The target is a PadR-like family transcriptional regulator from Actinomycetes.

Target sequence: MRGVLDPCVLALVERRESYGYELAQALDAAGLGPIQGGTLYPVLLRLQRTGLLTASWREGSAGPARKYYRLTATGAEKLRLTRADWREFTAGVAAVLGEGTTR

Starting nanobody, numbered sequentially along the chain: EVQLVESGGGLVKPGGSLRLSCAASGFASREYETAWFRQAPGKEREFVSAIDILGLIAYARSVKGRFTISRDNAKNSLYLQMNSLRAEDTAVYYCAASKEEPQELGVETFDYWGQGTLVTVSS

The two are predicted to dock like this:
Amino acid sequence: MRGVLDPCVLALVERRESYGYELAQALDAAGLGPIQGGTLYPVLLRLQRTGLLTASWREGSAGPARKYYRLTATGAEKLRLTRADWREFTAGVAAVLGEGTTR
Amino acid sequence: EVQLVESGGGLVKPGGSLRLSCAASGFASREYETAWFRQAPGKEREFVSAIDILGLIAYARSVKGRFTISRDNAKNSLYLQMNSLRAEDTAVYYCAASKEEPQELGVETFDYWGQGTLVTVSS
């Protein structure tokens, strides 16, 4: 899951700026969860630390401020390359599993 | 054991300045999200400012532009420079820390707290 979670998070944030709970819900809805904060939040921190995401605090009219994540230019490029690598990887796995071209 | 000790509180006139310090022990400040909270008499403890382990900073709307948070990882310390002080800034100021990456800046997200330092803004 660790090798797949990074690109999934980048792809979700590419669609729109998002906060941790919203990202966890989106991953779960896609069939990749449930994902706990203890799993997701270290990923968000690593992606922020490595420059693929940037974060900002947004203060709402009620309740405490939330940390929102946005995709950086470096993150967008990494995601583009990762999509290409994923296509090649999954084709290889399909071949080994006996899942060839659909007819 | 994680310990946080605030200092630098005192009496100051409106429009004045004061610098609060928070000495941390039992952890490296670069590994924790750290924050300042305050509690005025008869009110709930409220968020003032935070700095996360990567240096991302937040301020409460009421203090933005007047207060500056900073961290000195070599001295394992957190600071709050308070300028243009007002009577409504009178409160006990608390240093707080959390090892987990907080996604919200509420009181419940911070695990460790100092004893507080009193700031009184009065003419």
């Amino acid at each position: 899951m660790r090798g797949v979670l990074d690109p999934c998070v980048l792809a979700l944030v590419e669609r729109r700026e998002s906060y941790g709970y919203e990202l966890a819900q989106a991953l779960d809805a896609a069939g990749l969860g449930p994902i706990q904060g203890g799993t997701l939040y270290p990923v968000l921190l690593r992606l922020q630390r490595t420059g693929l995401l940037t974060a900002s605090w947004r203060e709402g009219s009620a309740g405490p401020a939330r940390k929102y994540y946005r995709l950086t230019a470096t993150g967008a490029e990494k995601l583009r390359l990762t999509r290409a690598d994923w296509r090649e990887f999954t084709a290889g796995v399909a071949a080994v599993l006996g899942e060839g071209t659909t007819r | 054991e994680v310990q946080l000790v605030e200092s630098g509180g005192g009496l100051v006139k409106p429009g004045g300045s004061l610098r609060l310090s928070c000495a941390a022990s039992g952890f490296a400040s670069r590994e924790y999200e750290t924050a300042w909270f305050r509690q005025a008499p008869g009110k709930e403890r409220e968020f003032v400012s935070a700095i996360d382990i990567l240096g991302l900073i937040a301020y409460a709307r009421s203090v933005k532009g007047r207060f500056t948070i900073s961290r000195d990882n070599a001295k394992n310390s957190l600071y709050l420079q308070m300028n243009s002080l007002r009577a409504e800034d009178t409160a006990v100021y608390y240093c707080a820390a959390s090892k987990e990456e907080p996604q919200e800046l509420g009181v419940e997200t911070f695990d460790y707290w100092g004893q507080g330092t009193l700031v009184t803004v009065s003419s």

All structures and outcomes here are computed predictions, untested by experiment.

## Mutant 1: positions 53 and 101

We begin with Ile53→Val in the binder's CDR2 loop and Glu101→Pro in CDR3, and predicted binding is improved. The smaller valine still rests against target Leu45. Proline gives up a salt bridge to target Lys67 and meets the ring of target Tyr41, while binder Asp52 gains a hydrogen bond to target Gln48. Nonpolar contact may suit this spot, but we cannot credit either mutation alone. Both go into the working design.

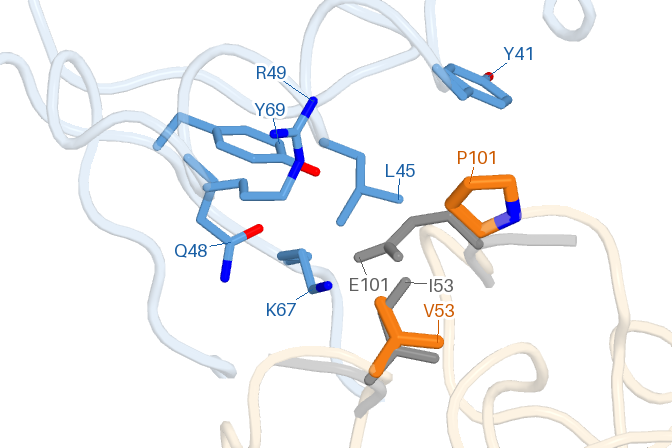
Glu101→Pro and Ile53→Val near target Tyr41, Leu45 and Lys67, with old side chains gray, new ones orange and target residues blue. Each close-up shows one of several predicted models, with close polar atoms joined by dashes; only those that persist from model to model count as bonds in the text.

## Mutant 2: positions 52 and 103

Asp52→Thr with Gln103→Gly brings a large predicted loss. In the working design, Asp52 bonds with target Lys67 and Gln48. Gln103 lies against target Tyr41, hydrogen-bonds to target Tyr69 and pairs its backbone with that of Lys67. The mutant cannot be placed reliably on the target, plausibly because it lacks both a charge and a well-connected side chain. We keep neither mutation.

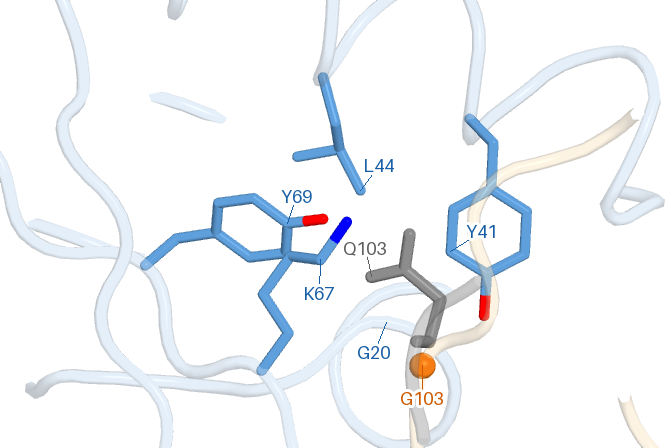
Gln103→Gly beside target Tyr41, Lys67 and Tyr69.

## Mutant 3: position 105

With Leu105→Thr alone, the design ranks worse. This CDR3 leucine leans on target Trp57 and makes a backbone hydrogen bond with target Ala65. Threonine keeps both and adds a bond to the Ala65 backbone, although binder Asp52 loses its bond to target Gln48. A small polar side chain probably covers the broad tryptophan ring less well, and leucine stays.

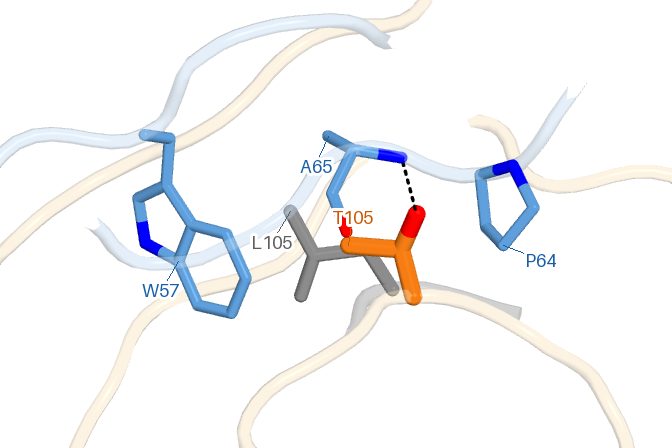
Leu105→Thr with target Trp57, Pro64 and Ala65.

## Mutant 4: positions 58 and 106

Next come Ala58→Val and Gly106→Ser, and predicted binding is reduced. Valine touches target Trp57 as alanine does, and serine settles against target Pro64, which glycine only grazes. The contacts do not explain the loss, though these positions may have little room to spare. The working design is unchanged.

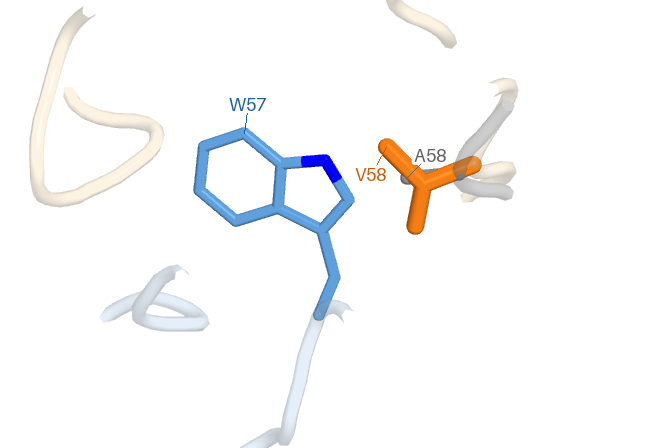
Ala58→Val next to target Trp57.

## Mutant 5: positions 33 and 103

Combining Glu33→Asp in CDR1 with Gln103→Phe gives a predicted loss. Either acid at 33 only brushes target Lys67. Phenylalanine keeps the contact with target Tyr41 and reaches target Gly20 and Tyr21, but cannot make glutamine's hydrogen bond to target Tyr69. Binder Asp52 also loses its bond to target Gln48, and binder Glu104 its close fit against target Arg66. The extra ring contact may not repay these costs, and we set the pair aside.

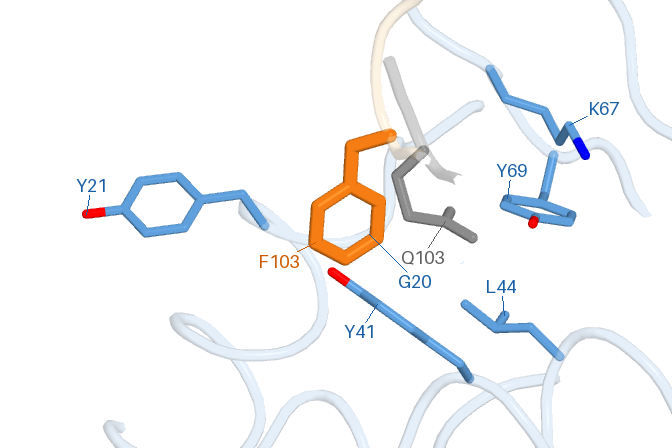
Gln103→Phe among target Gly20, Tyr21, Tyr41 and Tyr69.

## Mutant 6: positions 53 and 56

The mutant carrying Val53→Ile and Leu56→Arg ranks far worse and is dropped. Isoleucine restores the starting residue, still against target Leu45. Leu56 lies across target Ala55 and Trp57, whereas arginine instead hydrogen-bonds to the Ala55 backbone and to target Gln48, which loses its bond to binder Asp52. Giving up hydrophobic cover on the target's strand is a likely cost, though the reversion may contribute.

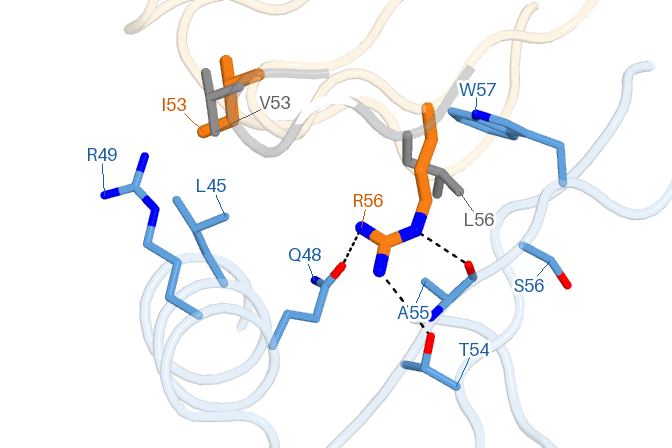
Leu56→Arg and Val53→Ile with target Leu45, Gln48, Ala55 and Trp57.

## Mutant 7: positions 99 and 102

Lys99→Asp and Pro102→Val, both in CDR3, produce a predicted gain. Neither residue at 99 has a lasting contact with the target, and either residue at 102 only skims target Trp57 and Lys67. Elsewhere, binder Glu31 gains a salt bridge to target Arg49. The effect may be indirect, through loop shape or a more negative charge near a site rich in basic residues. Both mutations join the working design.

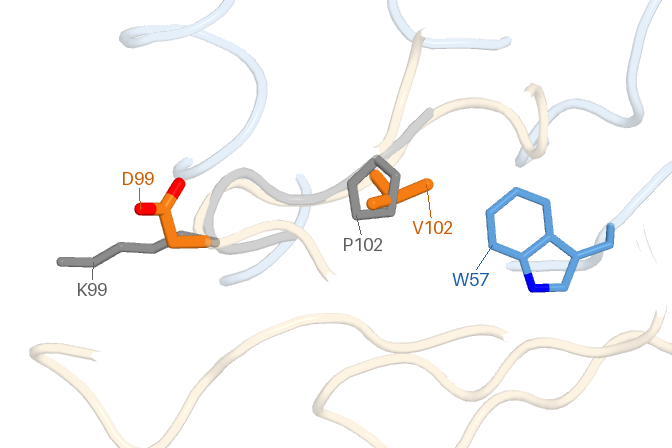
Pro102→Val and Lys99→Asp, shown with target Trp57.

## Mutant 8: position 105

After Leu105→Tyr, predicted binding is sharply reduced. Tyrosine preserves leucine's contact with target Trp57 and its backbone bond to target Ala65. Further along the loop, however, binder Pro101 leaves target Tyr41, and binder Gln103 presses against target Tyr69. Perhaps fitting the bulkier ring shifts CDR3. We retain leucine.

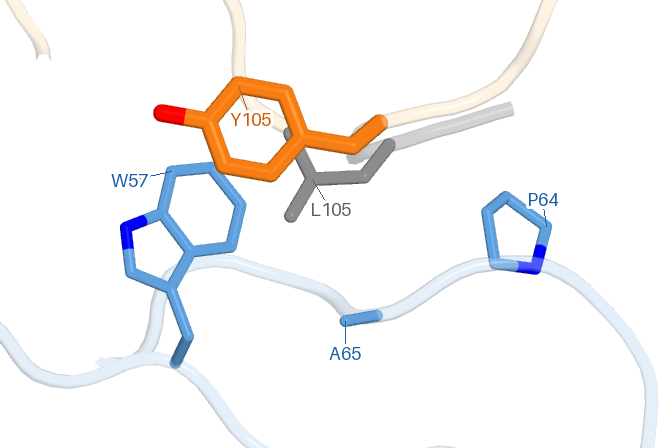
Leu105→Tyr beside target Trp57, Pro64 and Ala65.

## Mutant 9: positions 34 and 106

Now take Thr34→Met with Gly106→Pro: a large predicted loss. Position 34 makes no consistent target contact either way. Proline fits more closely than glycine against target Pro64, and the binder adds contacts with target Lys67 and Ala65 while losing the bond to target Gln48. These changes hardly explain so large a drop. Proline may strain the loop, or methionine may disturb the fold, and neither is kept.

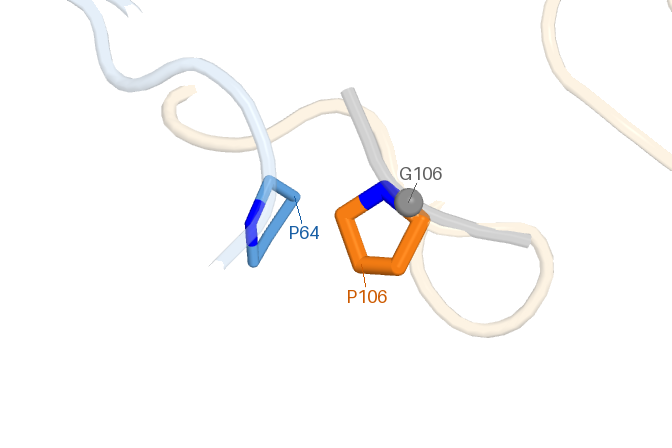
Gly106→Pro next to target Pro64.

## Mutant 10: position 33

Glu33→Asp, this time alone, ranks better and enters the working design. The shorter acid gives up its marginal contact with target Lys67. Binder Leu56 now rests against that lysine, and binder Asp52 loses its bond to target Gln48. Shortening the side chain may let its neighbours settle around Lys67. The result also points to Gln103→Phe as the liability in mutant 5, although the background differs.

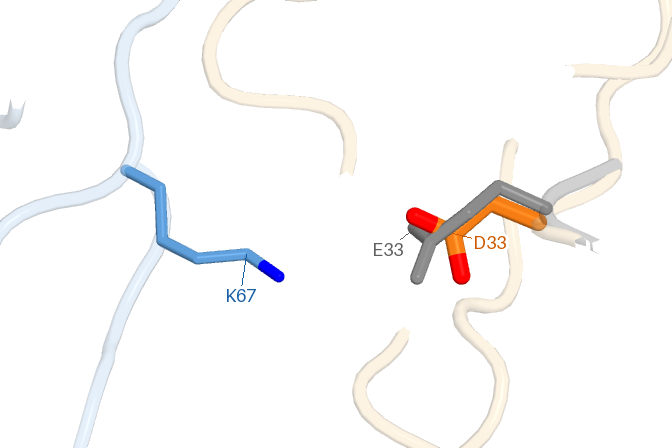
Glu33→Asp, shown with target Lys67.

## Mutant 11: positions 103 and 105

Predicted binding is greatly reduced when we pair Gln103→Leu with Leu105→Asn. No dependable bound arrangement emerges, so we can reason only from the old contacts. Leucine cannot supply glutamine's hydrogen bond to target Tyr69, and asparagine is probably a poor partner for the face of target Trp57. Both mutations are discarded.

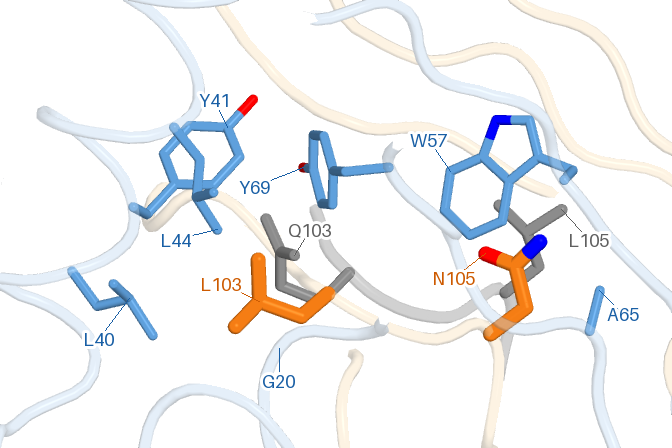
Gln103→Leu and Leu105→Asn with target Tyr41, Trp57, Ala65 and Tyr69.

## Mutant 12: positions 54 and 105

Leu54→Tyr together with Leu105→Asp ranks far worse, and the binder's placement is again uncertain. Leu54 normally nestles against Leu45, Gln48 and Arg49 on a target helix, where tyrosine may be too bulky. Aspartate would put a charge where leucine covers target Trp57. Either could be responsible, and both leucines remain.

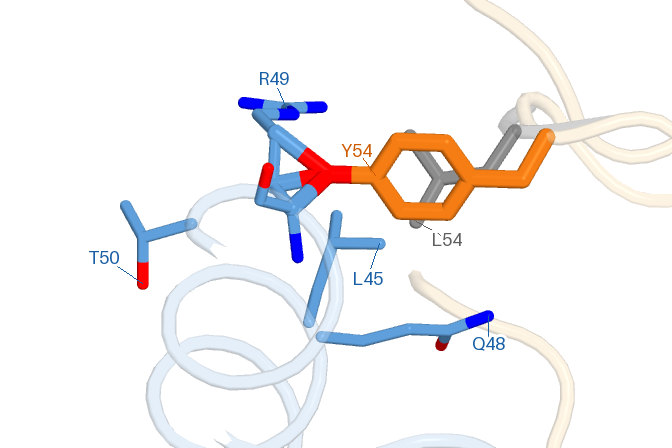
Leu54→Tyr near target Leu45, Gln48 and Arg49.

## Mutant 13: positions 58 and 101

For Ala58→Gly plus Pro101→Asp, the result is a predicted loss. Without its methyl group, position 58 nearly loses touch with target Trp57. Aspartate stays against target Leu45 and forms a salt bridge to target Lys67, but leaves target Tyr41. The bridge from binder Glu31 to target Arg49 also goes. The new charge pair apparently does not compensate, so we move on without either mutation.

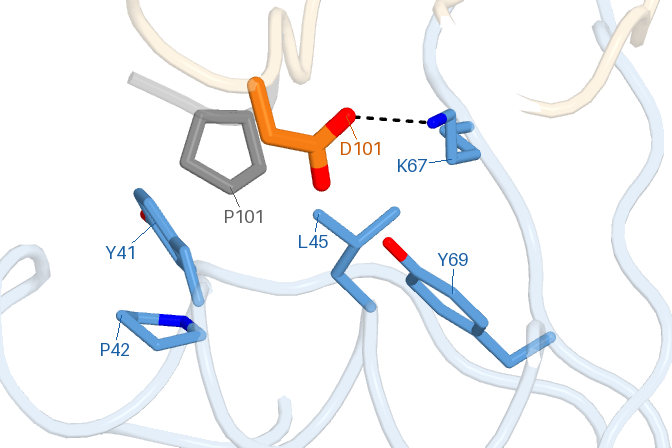
Pro101→Asp among target Tyr41, Leu45 and Lys67.

## Mutant 14: positions 54 and 105

Leu54→Ile and Leu105→Arg lead to a large predicted loss. Isoleucine meets the same helix residues as leucine. Arginine keeps contact with target Trp57, lies against target Ala65 and adds a salt bridge to target Glu59. Nothing in these contacts accounts for the drop. Altered branching at 54 or partial burial of a charge at 105 might, and the pair is rejected.

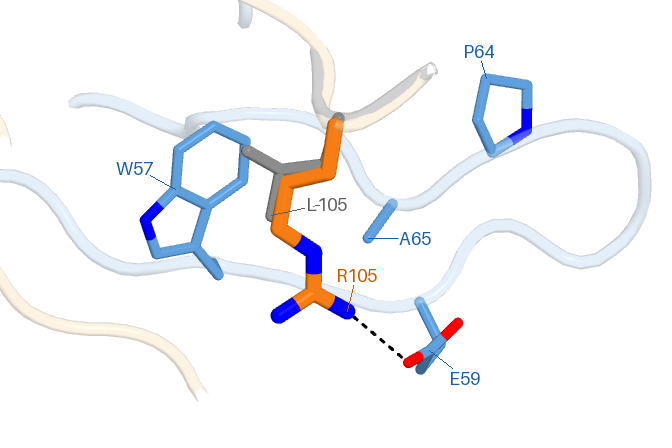
Leu105→Arg with target Trp57, Glu59 and Ala65.

## Mutant 15: position 101

Pro101→Tyr leaves predicted binding essentially unchanged. Like proline, tyrosine touches target Tyr41 and Leu45, and it also reaches target Gln48 and Lys67, hydrogen-bonding to both. Binder Val102 engages target Trp57 and Lys67, but binder Glu31 loses its bridge to target Arg49. The gains and losses may cancel, and proline stays in the working design.

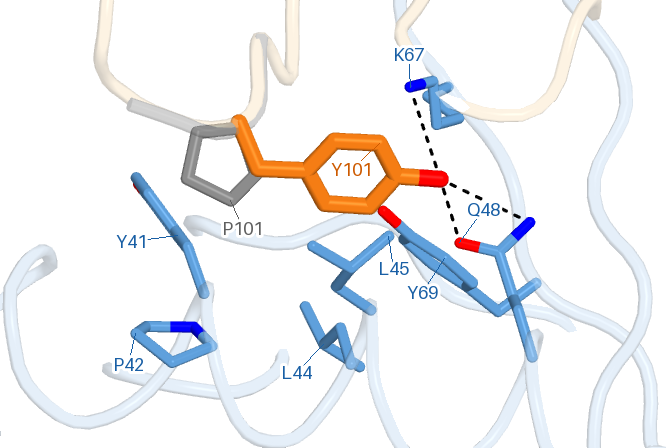
Pro101→Tyr among target Tyr41, Leu45, Gln48 and Lys67.

## Mutant 16: positions 31 and 54

With Glu31→Gln and Leu54→Glu, the mutant ranks worse. Neutral glutamine loses the salt bridge to target Arg49. Glutamate at 54 still lies along target Gln48 and Arg49, but forms no replacement bridge and loses contact with target Leu45. Both losses plausibly matter, and neither mutation goes forward.

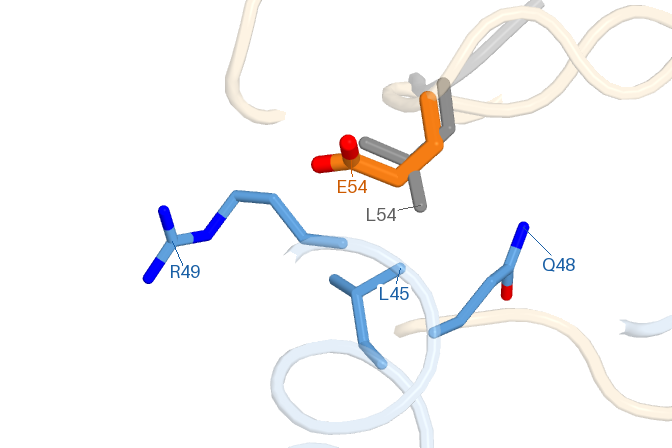
Leu54→Glu beside target Leu45, Gln48 and Arg49.

## Mutant 17: positions 33 and 106

Here we have Asp33→Glu with Gly106→Pro, and predicted binding is strongly reduced. Glutamate again grazes target Lys67, while proline again sits against target Pro64. The reversion undoes an earlier gain, so proline cannot take all the blame. Still, both mutants containing it fare very poorly, suggesting that the loop needs glycine's backbone freedom. The working design stands.

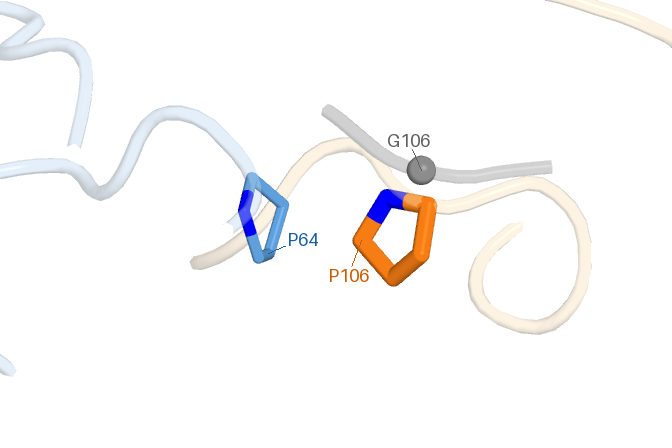
Gly106→Pro, shown with target Pro64.

## Mutant 18: positions 53 and 101

Val53→Glu with Pro101→Tyr ranks about the same as the working design. Glutamate keeps valine's contact with target Leu45 and forms a salt bridge to target Arg49, while binder Glu31 loses its own. Tyrosine hydrogen-bonds to target Gln48 and Lys67 but lacks proline's contact with target Tyr41. This looks like an even exchange, and we do not adopt it.

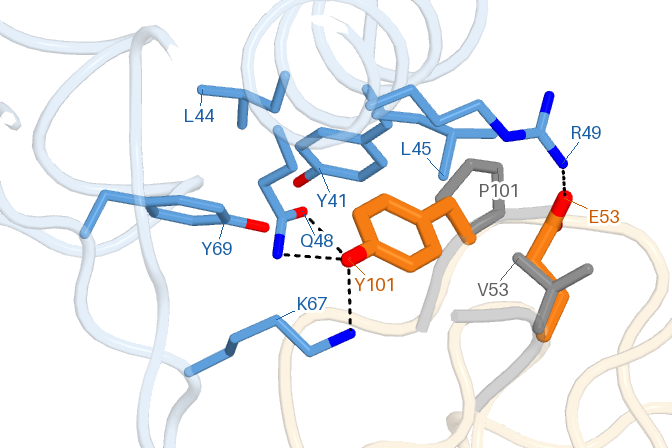
Pro101→Tyr and Val53→Glu with target Leu45, Gln48, Arg49 and Lys67.

## What this target wants

The best design overall is mutant 10, carrying Glu33→Asp, Ile53→Val, Lys99→Asp, Glu101→Pro and Pro102→Val. It ranks far better than the start, and its interface is predicted with confidence.

Final sequence: EVQLVESGGGLVKPGGSLRLSCAASGFASREYDTAWFRQAPGKEREFVSAIDVLGLIAYARSVKGRFTISRDNAKNSLYLQMNSLRAEDTAVYYCAASDEPVQELGVETFDYWGQGTLVTVSS

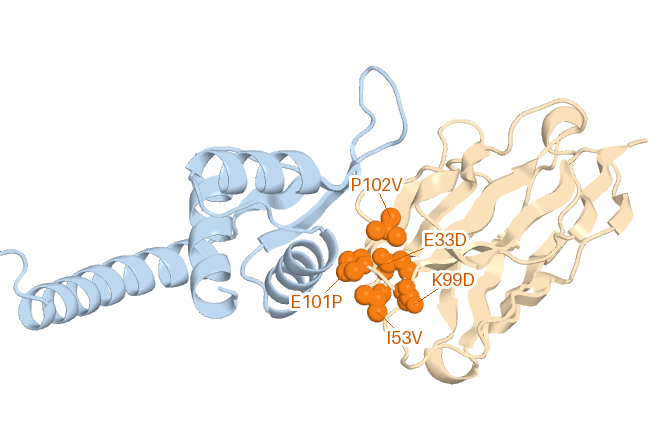
The final complex, with the target pale blue, the binder pale orange and side chains that differ from the start as orange spheres.

The predictions favor modestly sized hydrophobic side chains on two target patches. Binder Val53, Leu54 and Pro101 cover the helix around target Tyr41 and Leu45, while binder Leu56, Ala58 and Leu105 surround target Trp57. Leu105 looks especially particular, since threonine and tyrosine each reduce predicted binding on their own. Position 101 is more tolerant and accepts tyrosine, alone or with glutamate at 53, without gain.

Around these patches, the predictions favor glutamine at 103, bonding to target Tyr69, and acids facing the target's basic residues. Binder Glu31, Asp52 and Glu104 pair with target Arg49, Lys67 and Arg66, respectively, and the binder's framework Arg61 pairs with target Glu59. Backbone bonds from binder positions 103 and 105 hold CDR3 in place. At the margins, the preferred residues are Asp33, Gly106, and Asp99 together with Val102.

The changes to avoid, judging mostly from paired mutations, are charges in place of the interface leucines, loss of glutamine at 103 and proline at 106. Extra hydrogen bonds or salt bridges do not by themselves assure a predicted gain on this target.